# Antibody recognition of a Pedobacter KTSC domain

The target is a KTSC domain-containing protein from Pedobacter.

Target sequence: MKTRLLNTRNKIVTPSSGTTNHVDYAEHKQVLEIAYTGGKTYHYYNVDLNVWNEYRTEVLNGGSSGVFVNTRIKPVYHNYEQIY

Starting antibody Fv (heavy chain H: and light chain L:, each numbered sequentially; target residues take no prefix): VH: EVQLQESGPSLVKPSQTLSLTCSVTGDSVTRRAWSWIRKFPGNKLEYMGYIDMSVETEYHPSLKSRISITRDTSKNQHYLQLSSVTTEDTATYYCANPLLDYWGEGTLVTVSA VL: DIVLTQSPATLSVTPGDSVSLSCRASQSKSAVLHWYQQKSHESPRLLIKYNTERASGIPSRFSGSGSGTDFTLSINSVETEDFGMYFCQQDYDLLYTFGGGTKLEIK

All structures and binding outcomes here are computed predictions, with no measured affinities behind them.

## Trial 1

The calculation strongly disfavors H:P98K + L:K29Y + L:V32T + L:Y96W relative to the starting design, which remains the current lead. In that design, H:P98 in CDR-H3 rests against helical residues L60 and N61, and L:Y96 in CDR-L3 hydrogen-bonds to R56 and T57. In CDR-L1, L:V32 meets N50 and L:K29 grazes L49. The variant cannot be placed reliably, and no single mutation can be blamed.

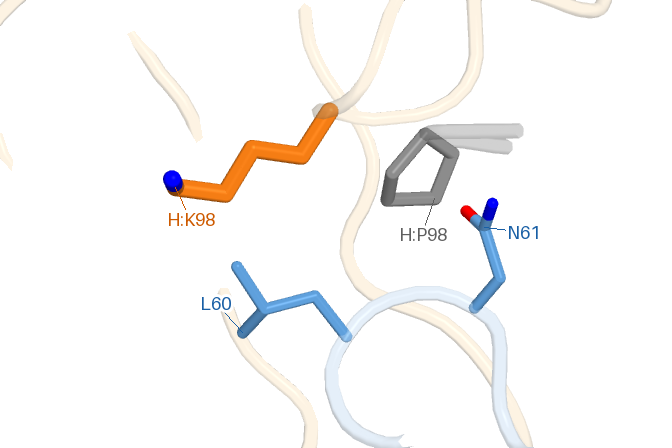
H:P98K near L60 and N61, with the old side chain gray, the new one orange and target residues blue. Throughout, dashed lines are the polar contacts of just the one model drawn; a bond that most other predictions lack is treated as absent in the text.

## Trial 2

L:S30L + L:L94W is disfavored. L:L94 in CDR-L3 lies against the target's loop residue R9, whereas the larger tryptophan only brushes R9 and R56. In CDR-L1, position L:30 trades a faint contact with N53 for one with N50. The added bulk apparently finds no snug fit.

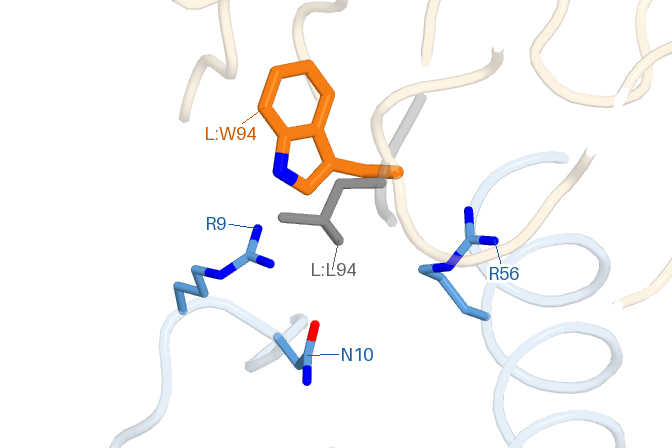
L:L94W with R9, N10 and R56.

## Trial 3

The calculation is essentially indifferent to H:N97L + L:L94W, so the lead stands. Leucine in CDR-H3 replaces a hydrogen bond to N61 with packing, the tryptophan again skims R9 and R56, and L:D91 loses its backbone hydrogen bond to N53. The H:N97 bond seems dispensable here, although the two mutations could offset each other.

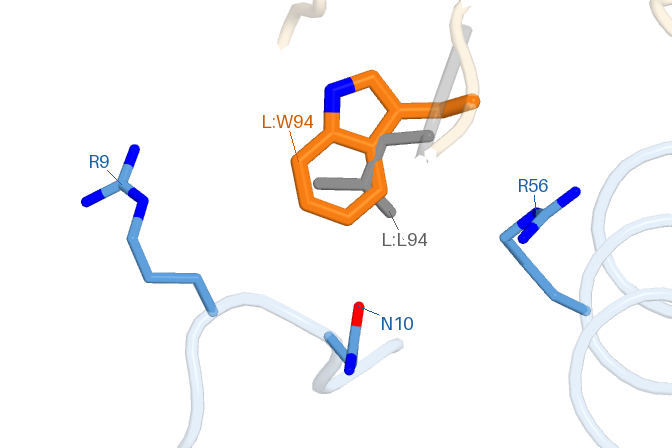
L:L94W beside R9, N10 and R56.

## Trial 4

H:P98Q + L:D93Y is heavily disfavored. Glutamine replaces the compact ring that fits against L60 and N61. Tyrosine in CDR-L3 removes a charge that pairs with R9 but also lies near the like-charged E27. No dependable binding geometry emerges to show which matters more.

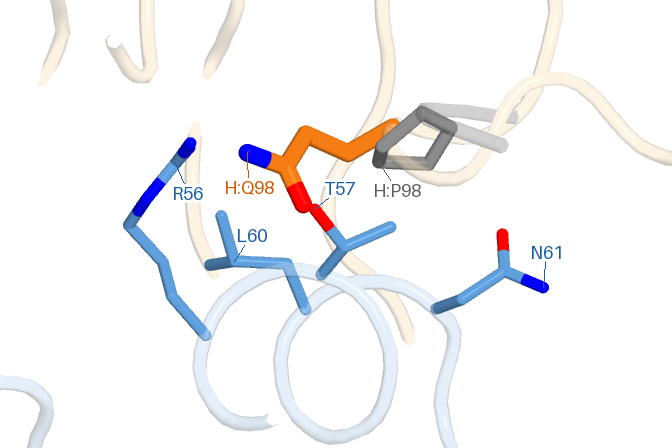
H:P98Q laid onto the earlier design's pose, with R56, T57, L60 and N61.

## Trial 5

For H:N97S + L:Y50H, the calculation is strongly unfavorable. In the current lead, L:Y50 of CDR-L2 lies across helical E54, T57 and E58 and hydrogen-bonds to E58, while H:N97 bonds to N61. Both replacements are shorter and may fail to reach these partners, though the variant's placement is too uncertain to tell.

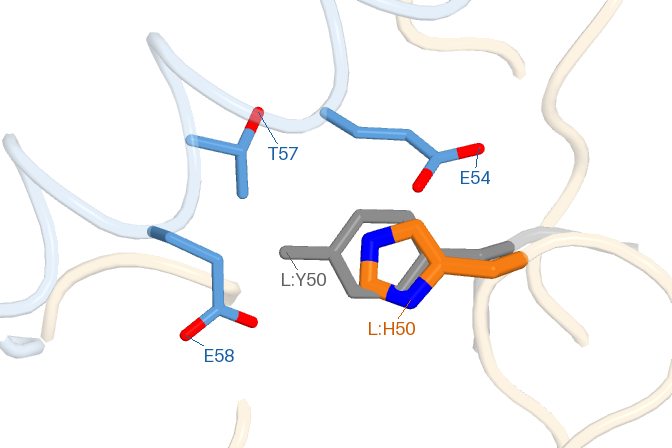
L:Y50H laid onto the earlier design's pose, with E54, T57 and E58.

## Trial 6

The calculation disfavors H:P98L + L:Y96F. Phenylalanine lacks the hydroxyl through which tyrosine can bond to R56 and T57. Leucine keeps H:98 nonpolar beside L60 but gives up proline's restraint on the backbone. Either could contribute, and the new contacts cannot be assigned with confidence.

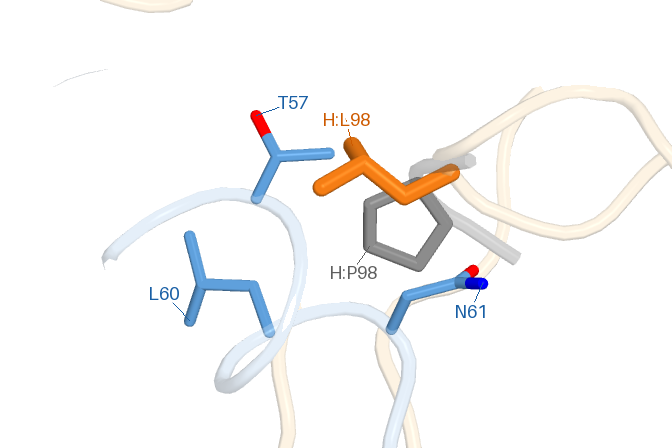
H:P98L with T57, L60 and N61.

## Trial 7

H:R32G + H:N97D + L:S30W + L:Y92T is disfavored by a wide margin. In the lead, H:R32 of CDR-H1 leans on N61 and bonds to its backbone, H:N97 also bonds to N61, L:Y92 of CDR-L3 contacts L49, and L:S30 grazes N53. Stripping one side chain and charging another may undermine recognition of N61, but no trustworthy model is available to confirm it.

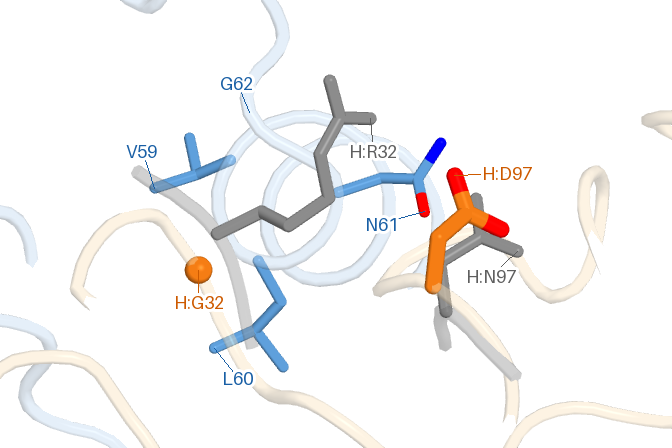
H:R32G and H:N97D laid onto the earlier design's pose, with V59, L60, N61 and G62.

## Trial 8

The calculation weighs heavily against H:P98L + L:S30G + L:Y50L + L:D93W. Leucine at L:50 offers neither an aromatic face to the helix nor a hydrogen bond to E58. The proline beside L60, the salt bridge to R9 and the small side chain near N53 go at the same time. The variant's position is unresolved, and the effects cannot be separated.

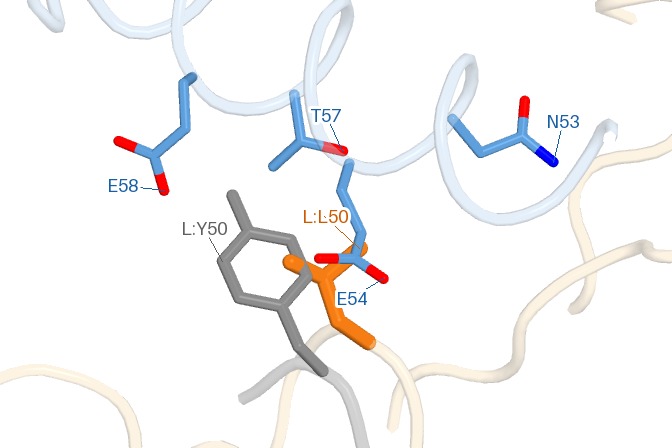
L:Y50L with N53, E54, T57 and E58.

## Trial 9

L:Y92R + L:D93N is favored by the calculation and becomes the current lead. Arginine gives up tyrosine's contact with L49 and forms a salt bridge with E27, while L:S30 now settles against L49. Asparagine loses the salt bridge to R9, retaining only a glancing contact, but removes the negative charge near E27. Together the mutations plausibly turn repulsion at E27 into attraction, though neither is tested alone.

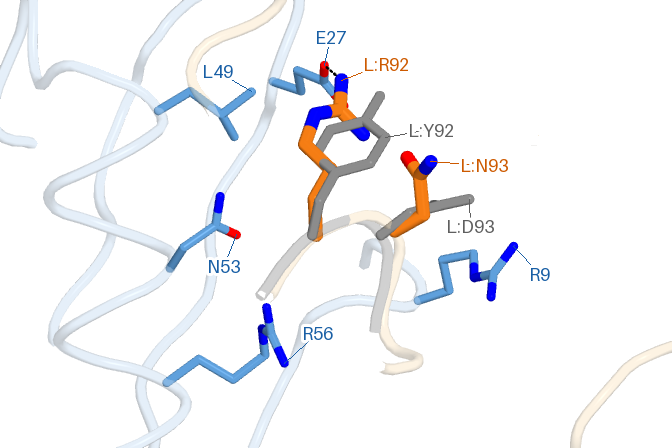
L:Y92R and L:D93N with R9, E27, L49, N53 and R56.

## Trial 10

Against the new lead, H:P98L + L:R92N is strongly disfavored. Asparagine gives up the E27 salt bridge and only grazes L49. H:L98 still meets L60 and makes a backbone hydrogen bond to N61, but neighboring packing is lost: H:Y50 with L60, H:M53 with V59, and H:L99 with N61. L:N93 and L:L94 gain contacts with R56, while L:E53 approaches the like-charged E54. The pattern suggests a shifted interface with a looser heavy-chain grip.

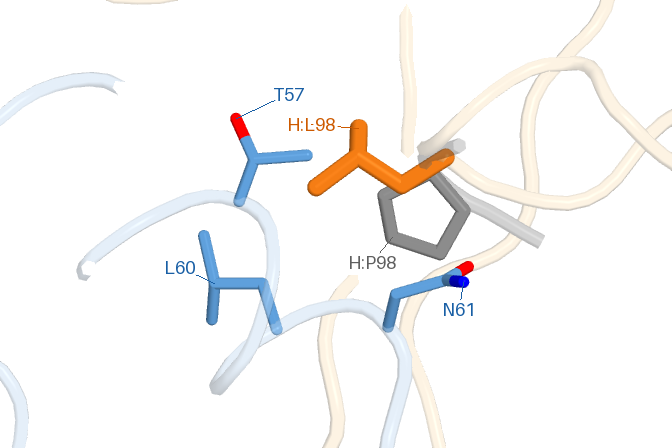
H:P98L beside T57, L60 and N61.

## Trial 11

The calculation markedly disfavors L:Y50M + L:L94I, and the lead is unchanged. Flexible methionine cannot reproduce tyrosine's flat surface over E54, T57 and E58 or its hydroxyl, and isoleucine alters the shape presented to R9. These are possible causes only, since no credible complex is obtained.

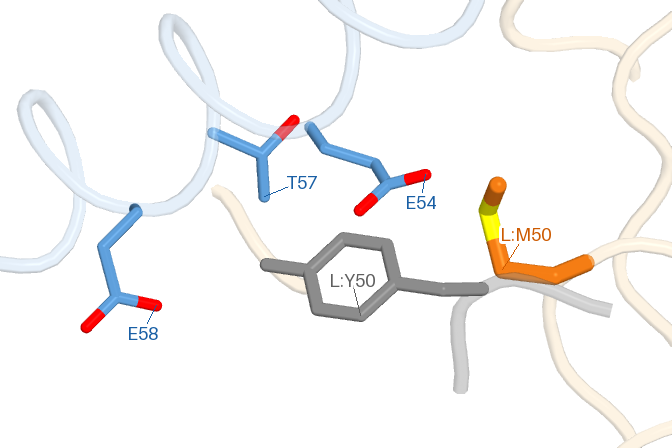
L:Y50M with E54, T57 and E58.

## Trial 12

L:Y50F + L:L94I is also strongly disfavored. Phenylalanine keeps the ring but cannot hydrogen-bond to E58, and the placement is again uncertain. The hydroxyl may therefore matter, although the isoleucine at the R9 contact, shared with trial 11, could explain both results.

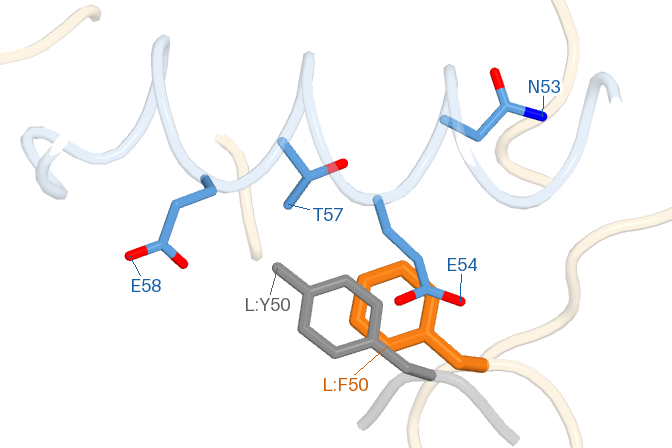
L:Y50F with N53, E54, T57 and E58.

## Trial 13

With H:R32E + H:S54T + H:L99M + L:S30Y, the calculation is sharply unfavorable. The set reverses a charge beside N61, enlarges the CDR-H2 serine touching V13, and replaces the CDR-H3 leucine lying on T57 and N61. It also puts a large ring where L:S30 fits against L49 and N50. Crowding or charge mismatch is conceivable, but the variant has no well-defined pose.

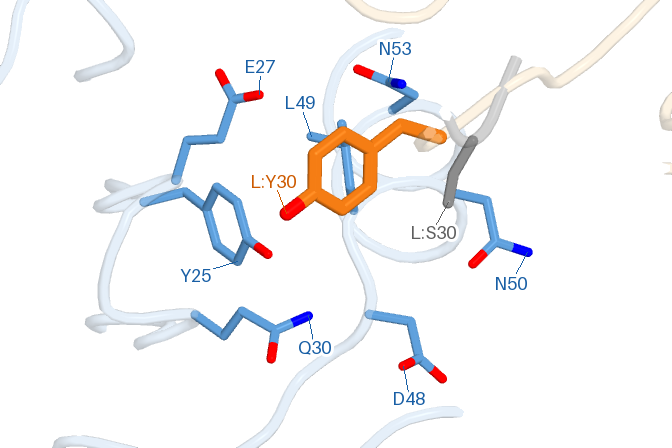
L:S30Y laid onto the earlier design's pose, with Y25, E27, Q30, D48, L49, N50 and N53.

## Trial 14

The calculation favors L:V32L + L:L33I + L:N51T + L:R92N, which becomes the current lead. Leucine at L:32 meets the same N50, N53 and E54 as valine and may fill the space better. L:N92 exchanges the E27 salt bridge for a hydrogen bond to N53. Neither L:33 nor L:51 contacts the target consistently, before or after, and L:E53 moves near the like-charged E54.

The contacts do not clearly explain the gain. They do show that the E27 bridge is optional, and the presence of L:R92N here points toward H:P98L as the liability in trial 10.

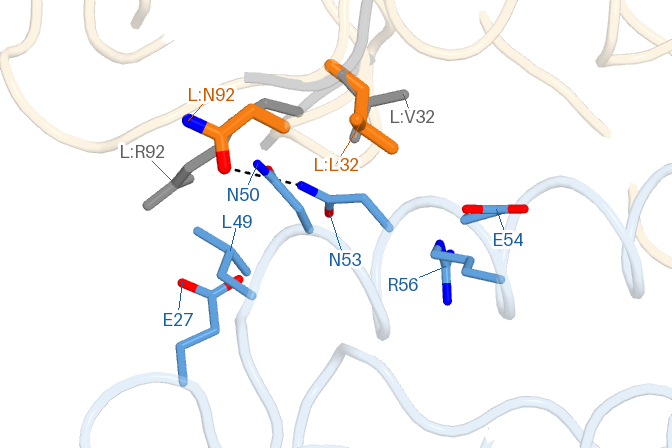
L:V32L and L:R92N with E27, L49, N50, N53, E54 and R56.

## Trial 15

H:P98L + L:D91N is heavily disfavored relative to this lead. L:D91 in CDR-L3 hydrogen-bonds to T57 and makes a backbone hydrogen bond to N53. Asparagine keeps its size but removes its charge, while the proline against L60 and N61 is also replaced. With no reliable structure, the cost of neutralizing L:D91 remains unknown.

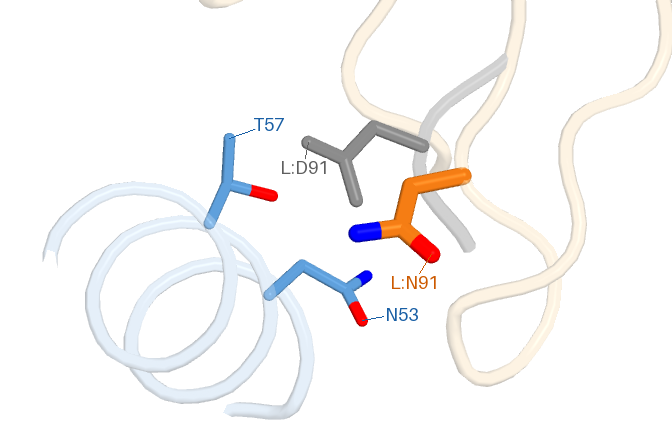
L:D91N laid onto the earlier design's pose, with N53 and T57.

## Trial 16

The calculation strongly disfavors H:P98L + L:L95K. Position L:95 in CDR-L3 makes no lasting target contact with either side chain. H:L98 touches L60 and makes a backbone bond to N61, but H:Y50 again loses L60 and H:M53 loses V59. L:Y96 loses its bond to T57, while L:N93 gains one to R56. The resemblance to trial 10 suggests that replacing the proline disturbs the surrounding fit.

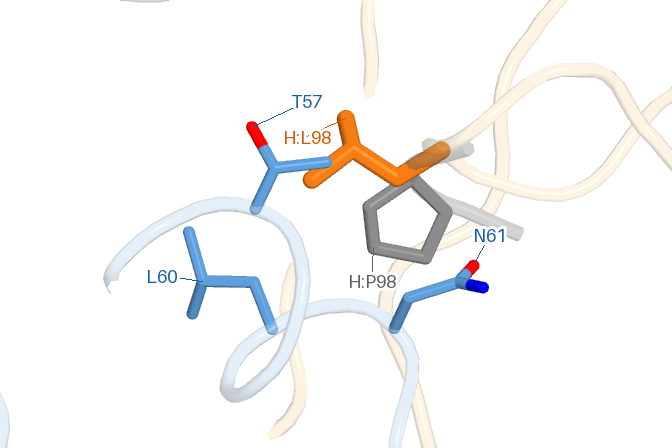
H:P98L near T57, L60 and N61.

## What the target asks of a binder

The best design comes from trial 14 and carries L:V32L + L:L33I + L:N51T + L:Y92N + L:D93N relative to the start. The calculation favors it greatly over the starting design, with moderate confidence in the interface.

Final sequence: VH: EVQLQESGPSLVKPSQTLSLTCSVTGDSVTRRAWSWIRKFPGNKLEYMGYIDMSVETEYHPSLKSRISITRDTSKNQHYLQLSSVTTEDTATYYCANPLLDYWGEGTLVTVSA VL: DIVLTQSPATLSVTPGDSVSLSCRASQSKSALIHWYQQKSHESPRLLIKYTTERASGIPSRFSGSGSGTDFTLSINSVETEDFGMYFCQQDNNLLYTFGGGTKLEIK

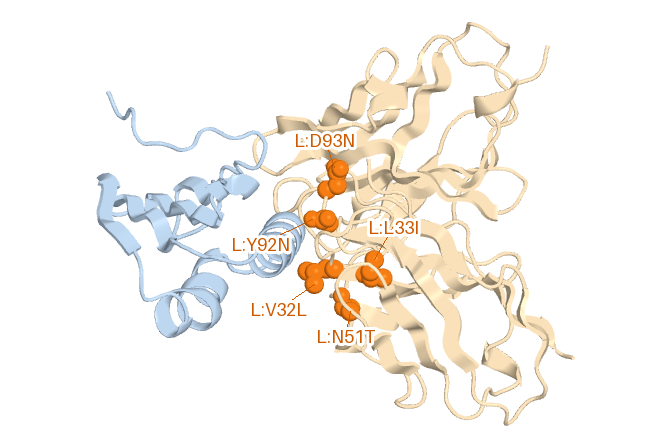
The whole final complex, with the target pale blue, the binder pale orange and side chains that differ from the start as orange spheres.

The predictions favor a binder that grips the helical surface from N50 to N61. Around L60, this means nonpolar packing from H:A33, H:Y50, H:M53 and H:P98, with a backbone hydrogen bond from H:A33. N61 takes hydrogen bonds from H:R32, H:N97 and the H:L99 backbone, although leucine at H:97 is tolerated in one combination. H:M53 and H:S54 extend the contact to loop residues P15 and V13.

On the light chain, the favored pattern is tyrosine at L:50 for packing and bonding to E58, with L:D91 and L:Y96 bonding to T57. Leucines at L:32 and L:94 cover the helix and R9, respectively. L:92 accommodates arginine reaching E27 or asparagine reaching N53, in each case alongside a neutral L:N93.

The predictions argue most consistently against replacing H:P98 or L:Y50, and also against bulky residues at L:30 and, more tentatively, negative charge near E27. Because every trial combines mutations, these preferences are inferences from patterns across variants.